Student: The target is the excinuclease ATPase subunit from Hirschia: MKISFKTLATSISSMCVVMAAAAPVAHAKSDIQLYSIEELLASEDFQTRLGDFKFTFGSEVLGTPLGIANVKHATNGIGKTDKSACQWAMISALLALKEEAQKLDGIAVEAIMSTATSADYVSATHYQCLTGHTNSRVLLKGTIVGLNE

The starting antibody Fv, numbered sequentially along each chain, is: VH: DVQLQESGPSLVKPSQTLSLTCSVTGDSSKIPLVSWIRKFPGNRLEYMGYVTKSGNTGYNPSLKSRISITRDTSKNQYYLDLNSVTTEDTATYYCANRQTVYWGQGTLVTVSA VL: DIVLTQSPATLSVTPGNSVSLSCRASQSVEKFLHWYQQKSHESPRLLIKFANESASGIPSRFSGSGSGTDFTLSINSVETEDFGMYFCQQTAQQLYTFGGGTKLEIK

This is the structural model for those sequences.
């Protein structure tokens, strides 16, 4: 039964139908989406789970640097909008950054940026999320900071 | 200012446990994390591990089964235990703050029969 | 594990001349690379922090450069008090690591 679909990338105007048995979506493509950090920080989930910990985004480090943390989190996207899945993945990734900071008695994570592609995405207003058929992924890097020594 | 000072035995026999103390005096609020570092006779430095005021630790994988780093915050003291030592553990042992700006003077520990 | 490779292992220099010491990291440490001097029977002394920031009280003849994986400590017009060991250290990730050192000696 599978037509080698691709999917509907080629729109109606320039259609190439590839008929292959279930070219399985095992190689599902991931799209890069940008979502608002401000909206994420205002969400109830963020406020409830992380509102007591400081995160800053961009490239500026103001606290005493203790080290760099890299985290990755994926969320099941089935039954969710891409945005909802990405917000959950982002909150989970921020929780992971907080946990790394707490191992060093860090008080914040600063200079948080997205590392989903080979070029780091630096933004104070948006984060990257890789959206695919079954999951959404957020990859972050940040600088753990502590009190001055 | 802050001072760190190592203390403990200068001679330990193979197979025994090496136990050292780092005492912190002065403004201990500047020492949220203590590191243990050693210098071998060939001038190679090795970061052994750390402990935070809250008790979190991290250890060099090469030492993981033999090392324990602990603290007593009421005494401003930090402790290194290294089990099952061999002559290869002969080194000068230092404690330092997280940023390695403040170092103790170092204590030479010789492991020999 | 981030490995730091320092070169050369030994550097002989006549006082008054300038030298450069190299430190190469096995993976990027960004600017989290620091330089120390250690003279015989002394504790290490911080010279340069975060690749290029001079530590307090360090003579201006010491300077650092680099980011990512390749770093250089420069000593302009070496003085007799500068002879000793020099180490680089990364603090980008625990566990922190040191380079193998460069011995600076009189020619």
């Amino acid at each position: 039964m599978k037509i080698s679909f691709k999917t509907l990338a080629t729109s109606i105007s320039s259609m190439c139908v590839v008929m292959a048995a279930a070219a399985p979506v095992a190689h599902a493509k991931s799209d890069i989406q940008l979502y608002s950090i401000e909206e994420l920080l205002a969400s109830e989930d963020f406020q409830t789970r992380l509102g007591d910990f400081k995160f800053t985004f961009g490239s500026e480090v103001l606290g005493t640097p203790l080290g760099i943390a890299n985290v990755k989190h994926a969320t099941n996207g089935i039954g969710k909008t891409d945005k909802s899945a990405c917000q959950w993945a982002m909150i989970s990734a921020l929780l992971a950054l907080k946990e790394e900071a707490q191992k060093l008695d860090g008080i914040a994570v600063e200079a948080i940026m997205s590392t989903a592609t080979s070029a780091d995405y630096v933004s104070a207003t948006h984060y990257q999320c890789l959206t695919g058929h079954t999951n959404s992924r957020v990859l972050l890097k940040g600088t753990i900071v502590g009190l001055n020594e | 200012d802050v001072q760190l000072q190592e203390s403990g035995p200068s001679l330990v026999k193979p197979s025994q446990t090496l136990s050292l103390t780092c005492s912190v005096t002065g403004d201990s609020s500047k020492i949220p994390l203590v590191s243990w570092i050693r210098k071998f006779p060939g001038n190679r430095l090795e970061y052994m591990g750390y402990v935070t005021k809250s008790g979190n630790t991290g250890y060099n994988p090469s030492l993981k089964s033999r090392i324990s780093i602990t603290r007593d915050t009421s005494k401003n003291q930090y402790y290194l235990d290294l089990n099952s030592v061999t002559t290869e553990d002969t080194a000068t042992y230092y404690c330092a703050n997280r940023q390695t700006v403040y170092w103790g003077q170092g204590t030479l520990v010789t492991v020999s029969a | 594990d981030i490995v730091l490779t320092q070169s050369p292992a030994t550097l002989s220099v006549t006082p008054g001349n300038s030298v450069s010491l190299s430190c190469r990291a096995s993976q990027s440490v960004e600017k989290f690379l620091h330089w120390y001097q250690q003279k015989s029977h002394e504790s290490p002394r911080l010279l340069i922090k975060f690749a290029n920031e001079s530590a307090s009280g360090i003579p201006s003849r010491f300077s650092g450069s680099g980011s990512g994986t390749d770093f250089t400590l420069s000593i302009n017009s070496v003085e007799t008090e500068d002879f000793g060991m020099y180490f680089c250290q990364q603090t980008a990730q625990q566990l922190y690591t040191f380079g193998g050192g460069t011995k600076l000696e009189i020619k």

Tutor: All structures here, and all judgments of whether binding rises, falls or holds, are computed rather than measured.

Student: What does heavy-chain Pro32Leu + Thr52Met with light-chain Thr91Ser do?

Tutor: Pro32 rests against target Glu149, Thr52 contacts target Leu104 and hydrogen-bonds to Asp105, and Thr91 grazes target Leu66 and Gly67. The variant is expected to hurt badly, and no reliable pose emerges. Methionine lacks threonine's hydroxyl, which may matter, but no replacement is isolated.

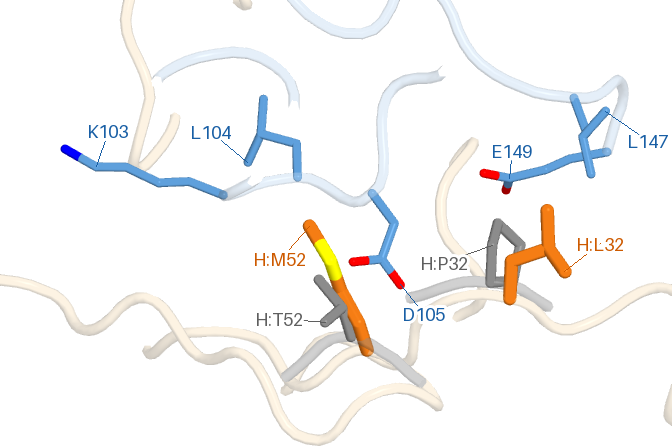
Heavy-chain Thr52Met + Pro32Leu, overlaid on the parent's pose near target Leu104, Asp105 and Glu149, with old side chains gray, new ones orange and target residues blue. These views use one predicted model apiece and draw its polar contacts as dashes; the text goes by what most predictions agree on, which may be fewer bonds.

Student: And light-chain Phe32Leu + Ser54Leu + Gln94Arg?

Tutor: Phe32 lies on the target strand at Pro65, Gly67 and Ile68, Ser54 has no stable contact, and Gln94 brushes target Leu104. This is predicted to be beneficial and becomes the parent sequence. Leu32 keeps its predecessor's contacts, and Leu54 stays uninvolved. Arg94 packs against target Lys103 and Leu104, so its long chain may compensate for the neighboring positive charge. Heavy-chain Tyr50 gains a hydrogen bond to the target's Lys103 backbone, while heavy-chain Asn97 and Gln99 lose theirs. The credit cannot be divided.

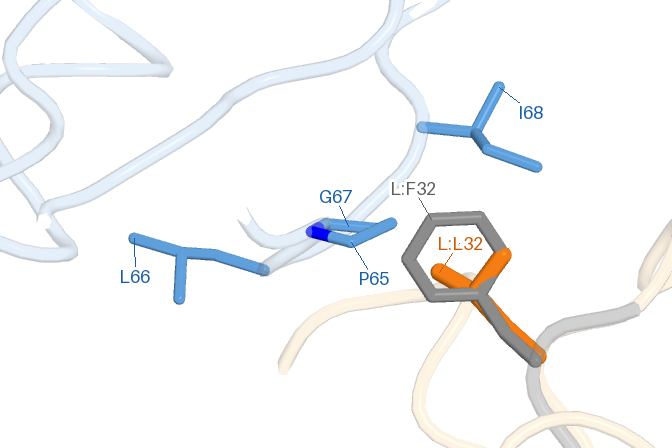
Light-chain Phe32Leu by target Pro65, Gly67 and Ile68, with the earlier binder overlaid on the variant's pose.

Student: What about heavy-chain Gln99Asn with light-chain Glu30His + Ala92His?

Tutor: Gln99 skims target Thr64 and Glu149. Glu30 forms a salt bridge with target Lys141, and both it and Ala92 touch target Ile68, which Ala92 also hydrogen-bonds backbone to backbone. The modelled interface deteriorates sharply, leaving no trustworthy pose. Losing the charge pair or crowding position 92 could each explain it.

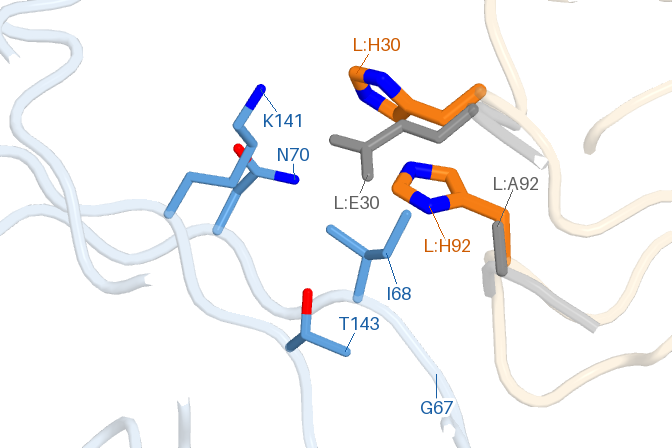
Light-chain Glu30His + Ala92His, overlaid on the parent's pose near target Ile68 and Lys141.

Student: What happens with light-chain Ala92Leu alone?

Tutor: Alanine's methyl group sits against target Ile68, beside that backbone hydrogen bond. The replacement is computed to be highly unfavorable, and the binder finds no convincing placement. Where two backbones approach this closely, there is probably little room for leucine.

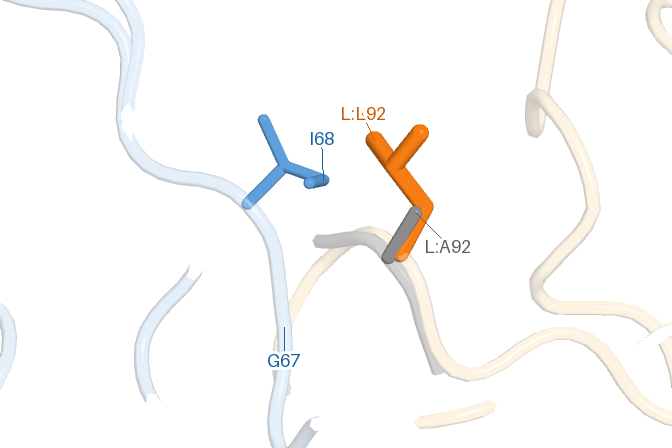
Light-chain Ala92Leu beside target Gly67 and Ile68.

Student: How does light-chain Leu32Tyr fare?

Tutor: Leu32 spans target Pro65, Gly67 and Ile68. With tyrosine the variant is less likely to bind, by the model. The pose moves and the Gly67 contact disappears. Phenylalanine reached all three residues, so the added hydroxyl may be harder to accommodate than the ring.

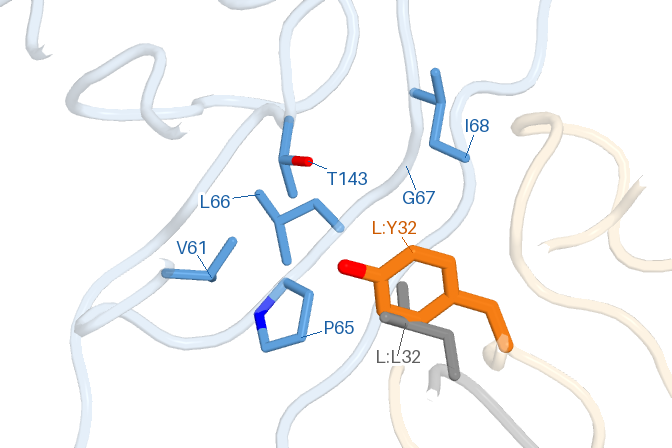
Light-chain Leu32Tyr near target Pro65, Gly67 and Ile68.

Student: And light-chain Leu32Ile?

Tutor: This swaps the leucine covering that same stretch for its isomer, and it is predicted to be deleterious. Ile32 touches only target Ile68. Branching next to the backbone seems to keep it from reaching target Pro65 and Gly67, so shape appears to count as well as hydrophobicity.

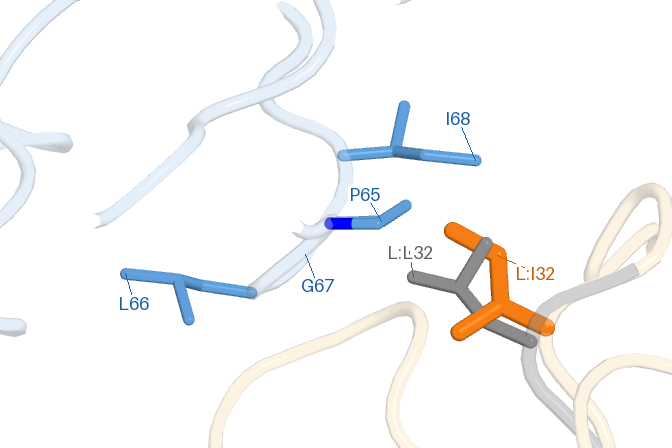
Light-chain Leu32Ile along target Pro65 to Ile68.

Student: What of heavy-chain Asn56Tyr with light-chain Phe50Ile + Ala92Ile?

Tutor: Asn56 contacts target Lys103 and hydrogen-bonds to Asp105 and the Gln102 backbone. Phe50 covers target Pro65, and Ala92 adjoins target Ile68. The variant is far less likely to bind, by the model, and its pose is unresolved. Bulk at position 92 could suffice, though tyrosine would also struggle to reproduce asparagine's bonds.

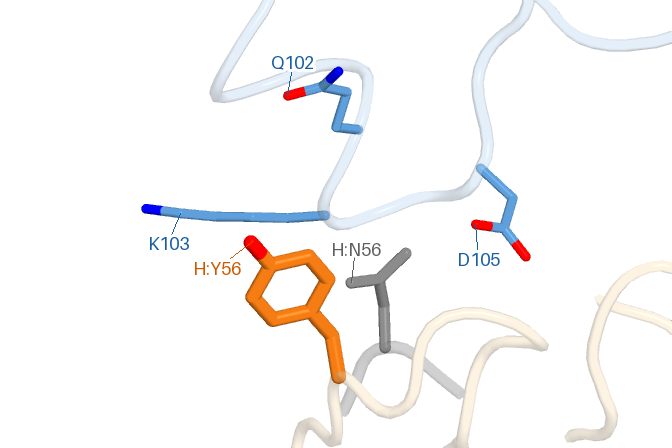
Heavy-chain Asn56Tyr near target Gln102, Lys103 and Asp105.

Student: How about heavy-chain Tyr50Phe with light-chain Val29Asp + Ala92Leu?

Tutor: Tyr50 bonds to the target's Lys103 backbone and leans on Leu104. Val29 just reaches target Ile68, where Ala92 sits. The combination is computed to be strongly unfavorable, with no dependable pose. Ala92Leu does that alone, so we learn little about the other replacements.

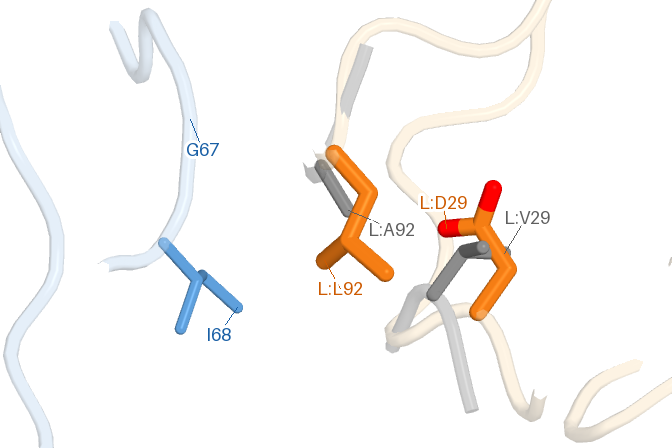
Light-chain Ala92Leu + Val29Asp near target Gly67 and Ile68.

Student: What does heavy-chain Tyr50Trp do by itself?

Tutor: Tyrosine offers a ring to target Leu104 and a hydrogen bond to the Lys103 backbone. Tryptophan is expected to hurt greatly. It keeps the packing but loses the bond, suggesting that a well-placed hydroxyl is worth more here than a larger ring.

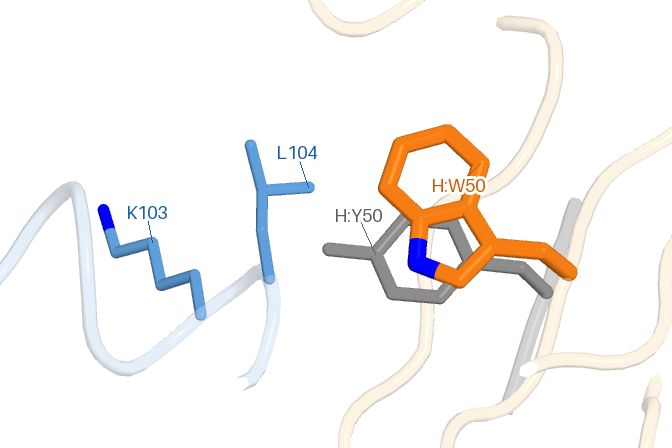
Heavy-chain Tyr50Trp beside target Lys103 and Leu104.

Student: And light-chain Leu32Ile + Phe50Trp + Arg94Tyr?

Tutor: Leu32 and Phe50 share target Pro65, with Leu32 extending to Gly67 and Ile68, while Arg94 lies against target Lys103 and Leu104. The modelled interface deteriorates markedly. Trp50 adds target Thr64, but Ile32 again holds only Ile68, and Tyr94 has no lasting contact. The lost packing probably outweighs the gain.

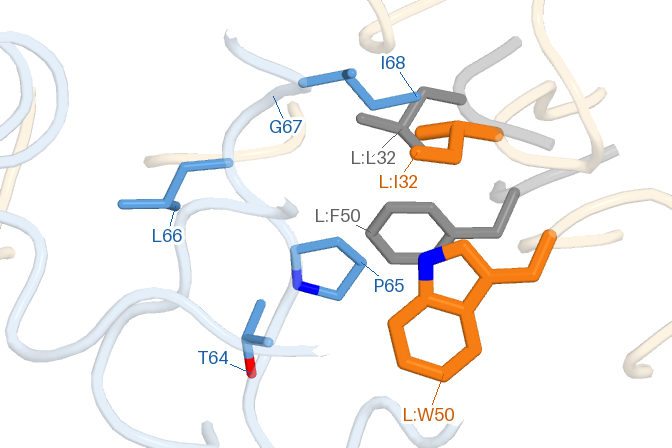
Light-chain Leu32Ile + Phe50Trp along target Thr64 to Ile68.

Student: What about heavy-chain Thr52Glu + Ser54Gly with light-chain Tyr96Arg?

Tutor: Thr52 and Ser54 both hydrogen-bond to target Asp105, and Tyr96 to the target's Leu66 backbone. The variant is predicted to be severely deleterious and yields no credible pose. Removing two hydroxyls and placing a negative charge beside an aspartate is a plausible cause, though Arg96 may contribute.

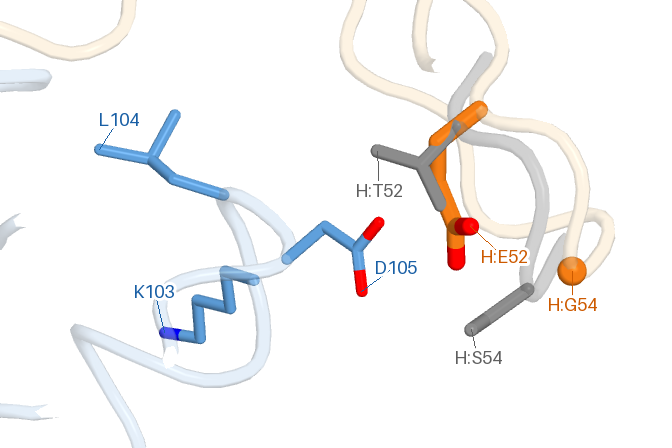
Heavy-chain Thr52Glu + Ser54Gly near target Leu104 and Asp105.

Student: How does heavy-chain Gln99Phe turn out?

Tutor: Gln99 makes only glancing contact with target Thr64 and Glu149. Phenylalanine is expected to help, and this variant becomes the parent sequence. The ring packs against both residues and target Leu66, apparently filling space that glutamine left underused.

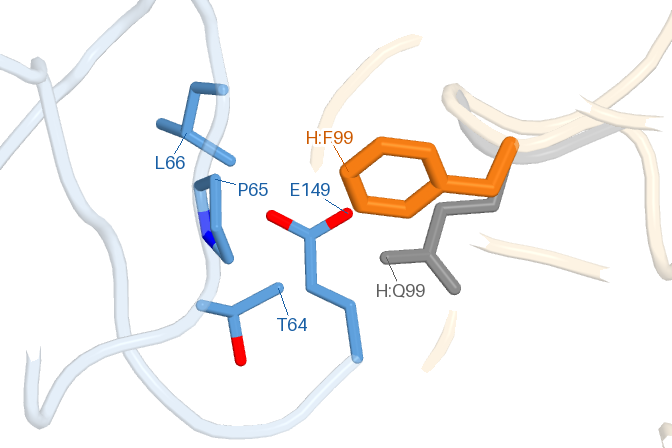
Heavy-chain Gln99Phe among target Thr64, Leu66 and Glu149.

Student: And heavy-chain Ser54Arg with light-chain Phe50Leu + Ala92Thr?

Tutor: Ser54 bonds to target Asp105 through both backbone and side chain, Phe50 covers target Pro65, and Ala92 pairs with the target's Ile68 backbone. This is computed to be very unfavorable. Arg54 keeps the backbone bond and packs against Asp105, but forms no salt bridge. Leu50 hardly reaches Pro65. Thr92 retains its bond and packs against Ile68, so the losses may lie at the other two positions.

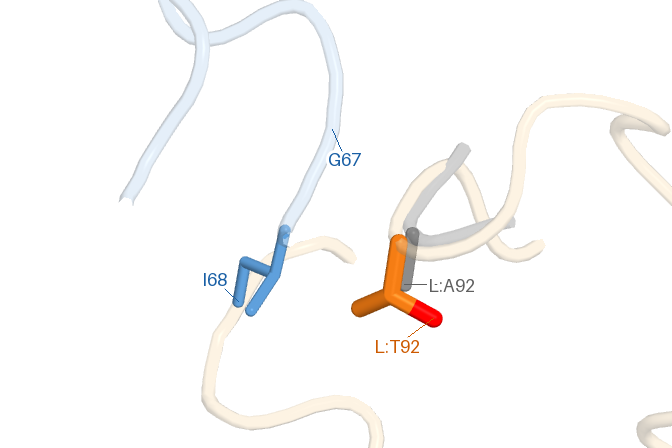
Light-chain Ala92Thr beside target Gly67 and Ile68.

Student: What comes of heavy-chain Pro32Arg + Lys53Ser with light-chain Tyr96Phe?

Tutor: Pro32 touches target Glu149, Lys53 grazes target Asp105, and Tyr96 bonds to the target's Leu66 backbone. The modelled interface improves, making this the parent sequence. Arg32 packs against target Leu147 and Glu149, though without a salt bridge. Ser53 adds a hydrogen bond to Asp105, and Phe96 trades its predecessor's bond for packing on target Leu104. Any of these could supply the gain.

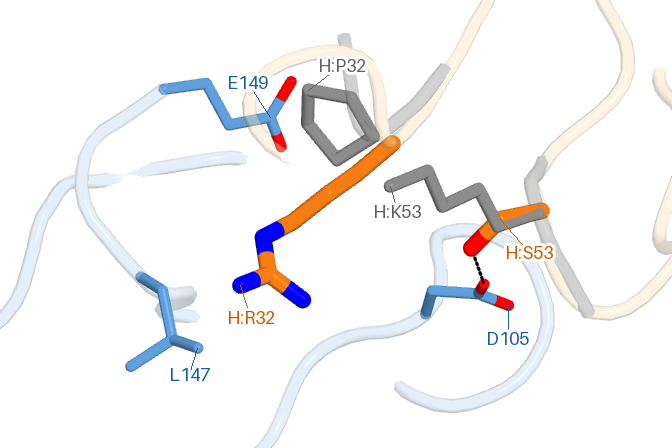
Heavy-chain Pro32Arg + Lys53Ser near target Asp105, Leu147 and Glu149.

Student: And light-chain Leu32Val + Arg94Thr + Phe96Ser?

Tutor: Leu32 spans the target strand, Arg94 meets target Lys103 and Leu104, and Phe96 also meets Leu104. The variant is much less likely to bind, by the model. Val32 keeps only target Ile68, Thr94 only Leu104, and Ser96 has no persistent contact. Heavy-chain Arg98 rearranges, and heavy-chain Ser53 loses its bond to target Asp105. The shorter side chains probably leave too much surface uncovered.

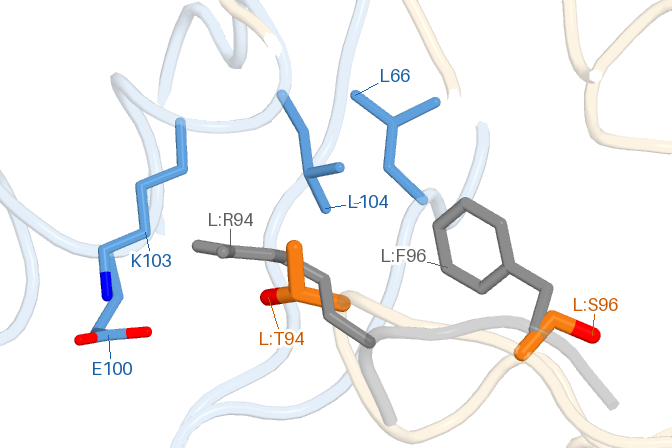
Light-chain Arg94Thr + Phe96Ser near target Lys103 and Leu104.

Student: Which design is best overall?

Tutor: It carries heavy-chain Pro32Arg + Lys53Ser + Gln99Phe and light-chain Phe32Leu + Ser54Leu + Gln94Arg + Tyr96Phe. It is predicted to be far more likely to bind than the start, with a confidently modelled interface: VH: DVQLQESGPSLVKPSQTLSLTCSVTGDSSKIRLVSWIRKFPGNRLEYMGYVTSSGNTGYNPSLKSRISITRDTSKNQYYLDLNSVTTEDTATYYCANRFTVYWGQGTLVTVSA VL: DIVLTQSPATLSVTPGNSVSLSCRASQSVEKLLHWYQQKSHESPRLLIKFANELASGIPSRFSGSGSGTDFTLSINSVETEDFGMYFCQQTAQRLFTFGGGTKLEIK

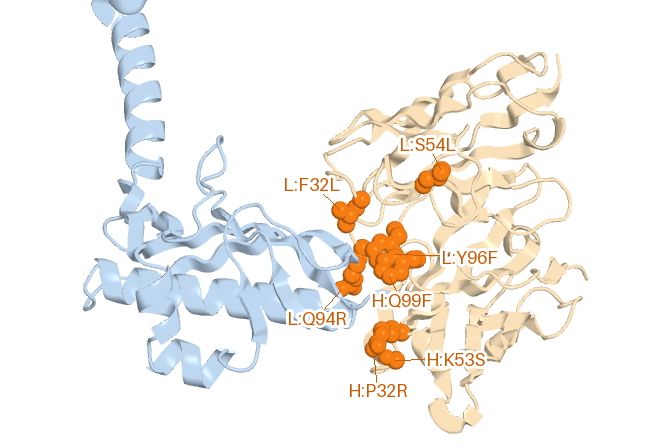
The final complex, with the target pale blue, the binder pale orange and side chains that differ from the start as orange spheres.

Student: So what does this target want from a binder?

Tutor: Along the target strand from Thr64 to Ile68, the predictions favor closely fitted nonpolar side chains: phenylalanine at heavy-chain 99 and light-chain 50, leucine at light-chain 32, and a small alanine at light-chain 92, where the backbones pair. Light-chain Glu30 supplies the charge partner for target Lys141.

Around target Lys103 and Leu104, they favor heavy-chain Tyr50 with its hydrogen bond, along with packing from light-chain Arg94 and Phe96. Target Asp105 is met by small polar groups, heavy-chain Thr52, Ser53, Ser54 and Asn56. Target Glu149 is flanked by heavy-chain Arg32 and Arg98, the latter forming the salt bridge. Many of these preferences rest on combined replacements or on contacts alone.

The clearest things to avoid, by the model, are leucine at light-chain 92 and probably other bulky residues there, tyrosine or early branching at light-chain 32, and tryptophan at heavy-chain 50. Less certainly, avoid stripping the hydroxyls around target Asp105 or shortening the side chains that cover target Leu104.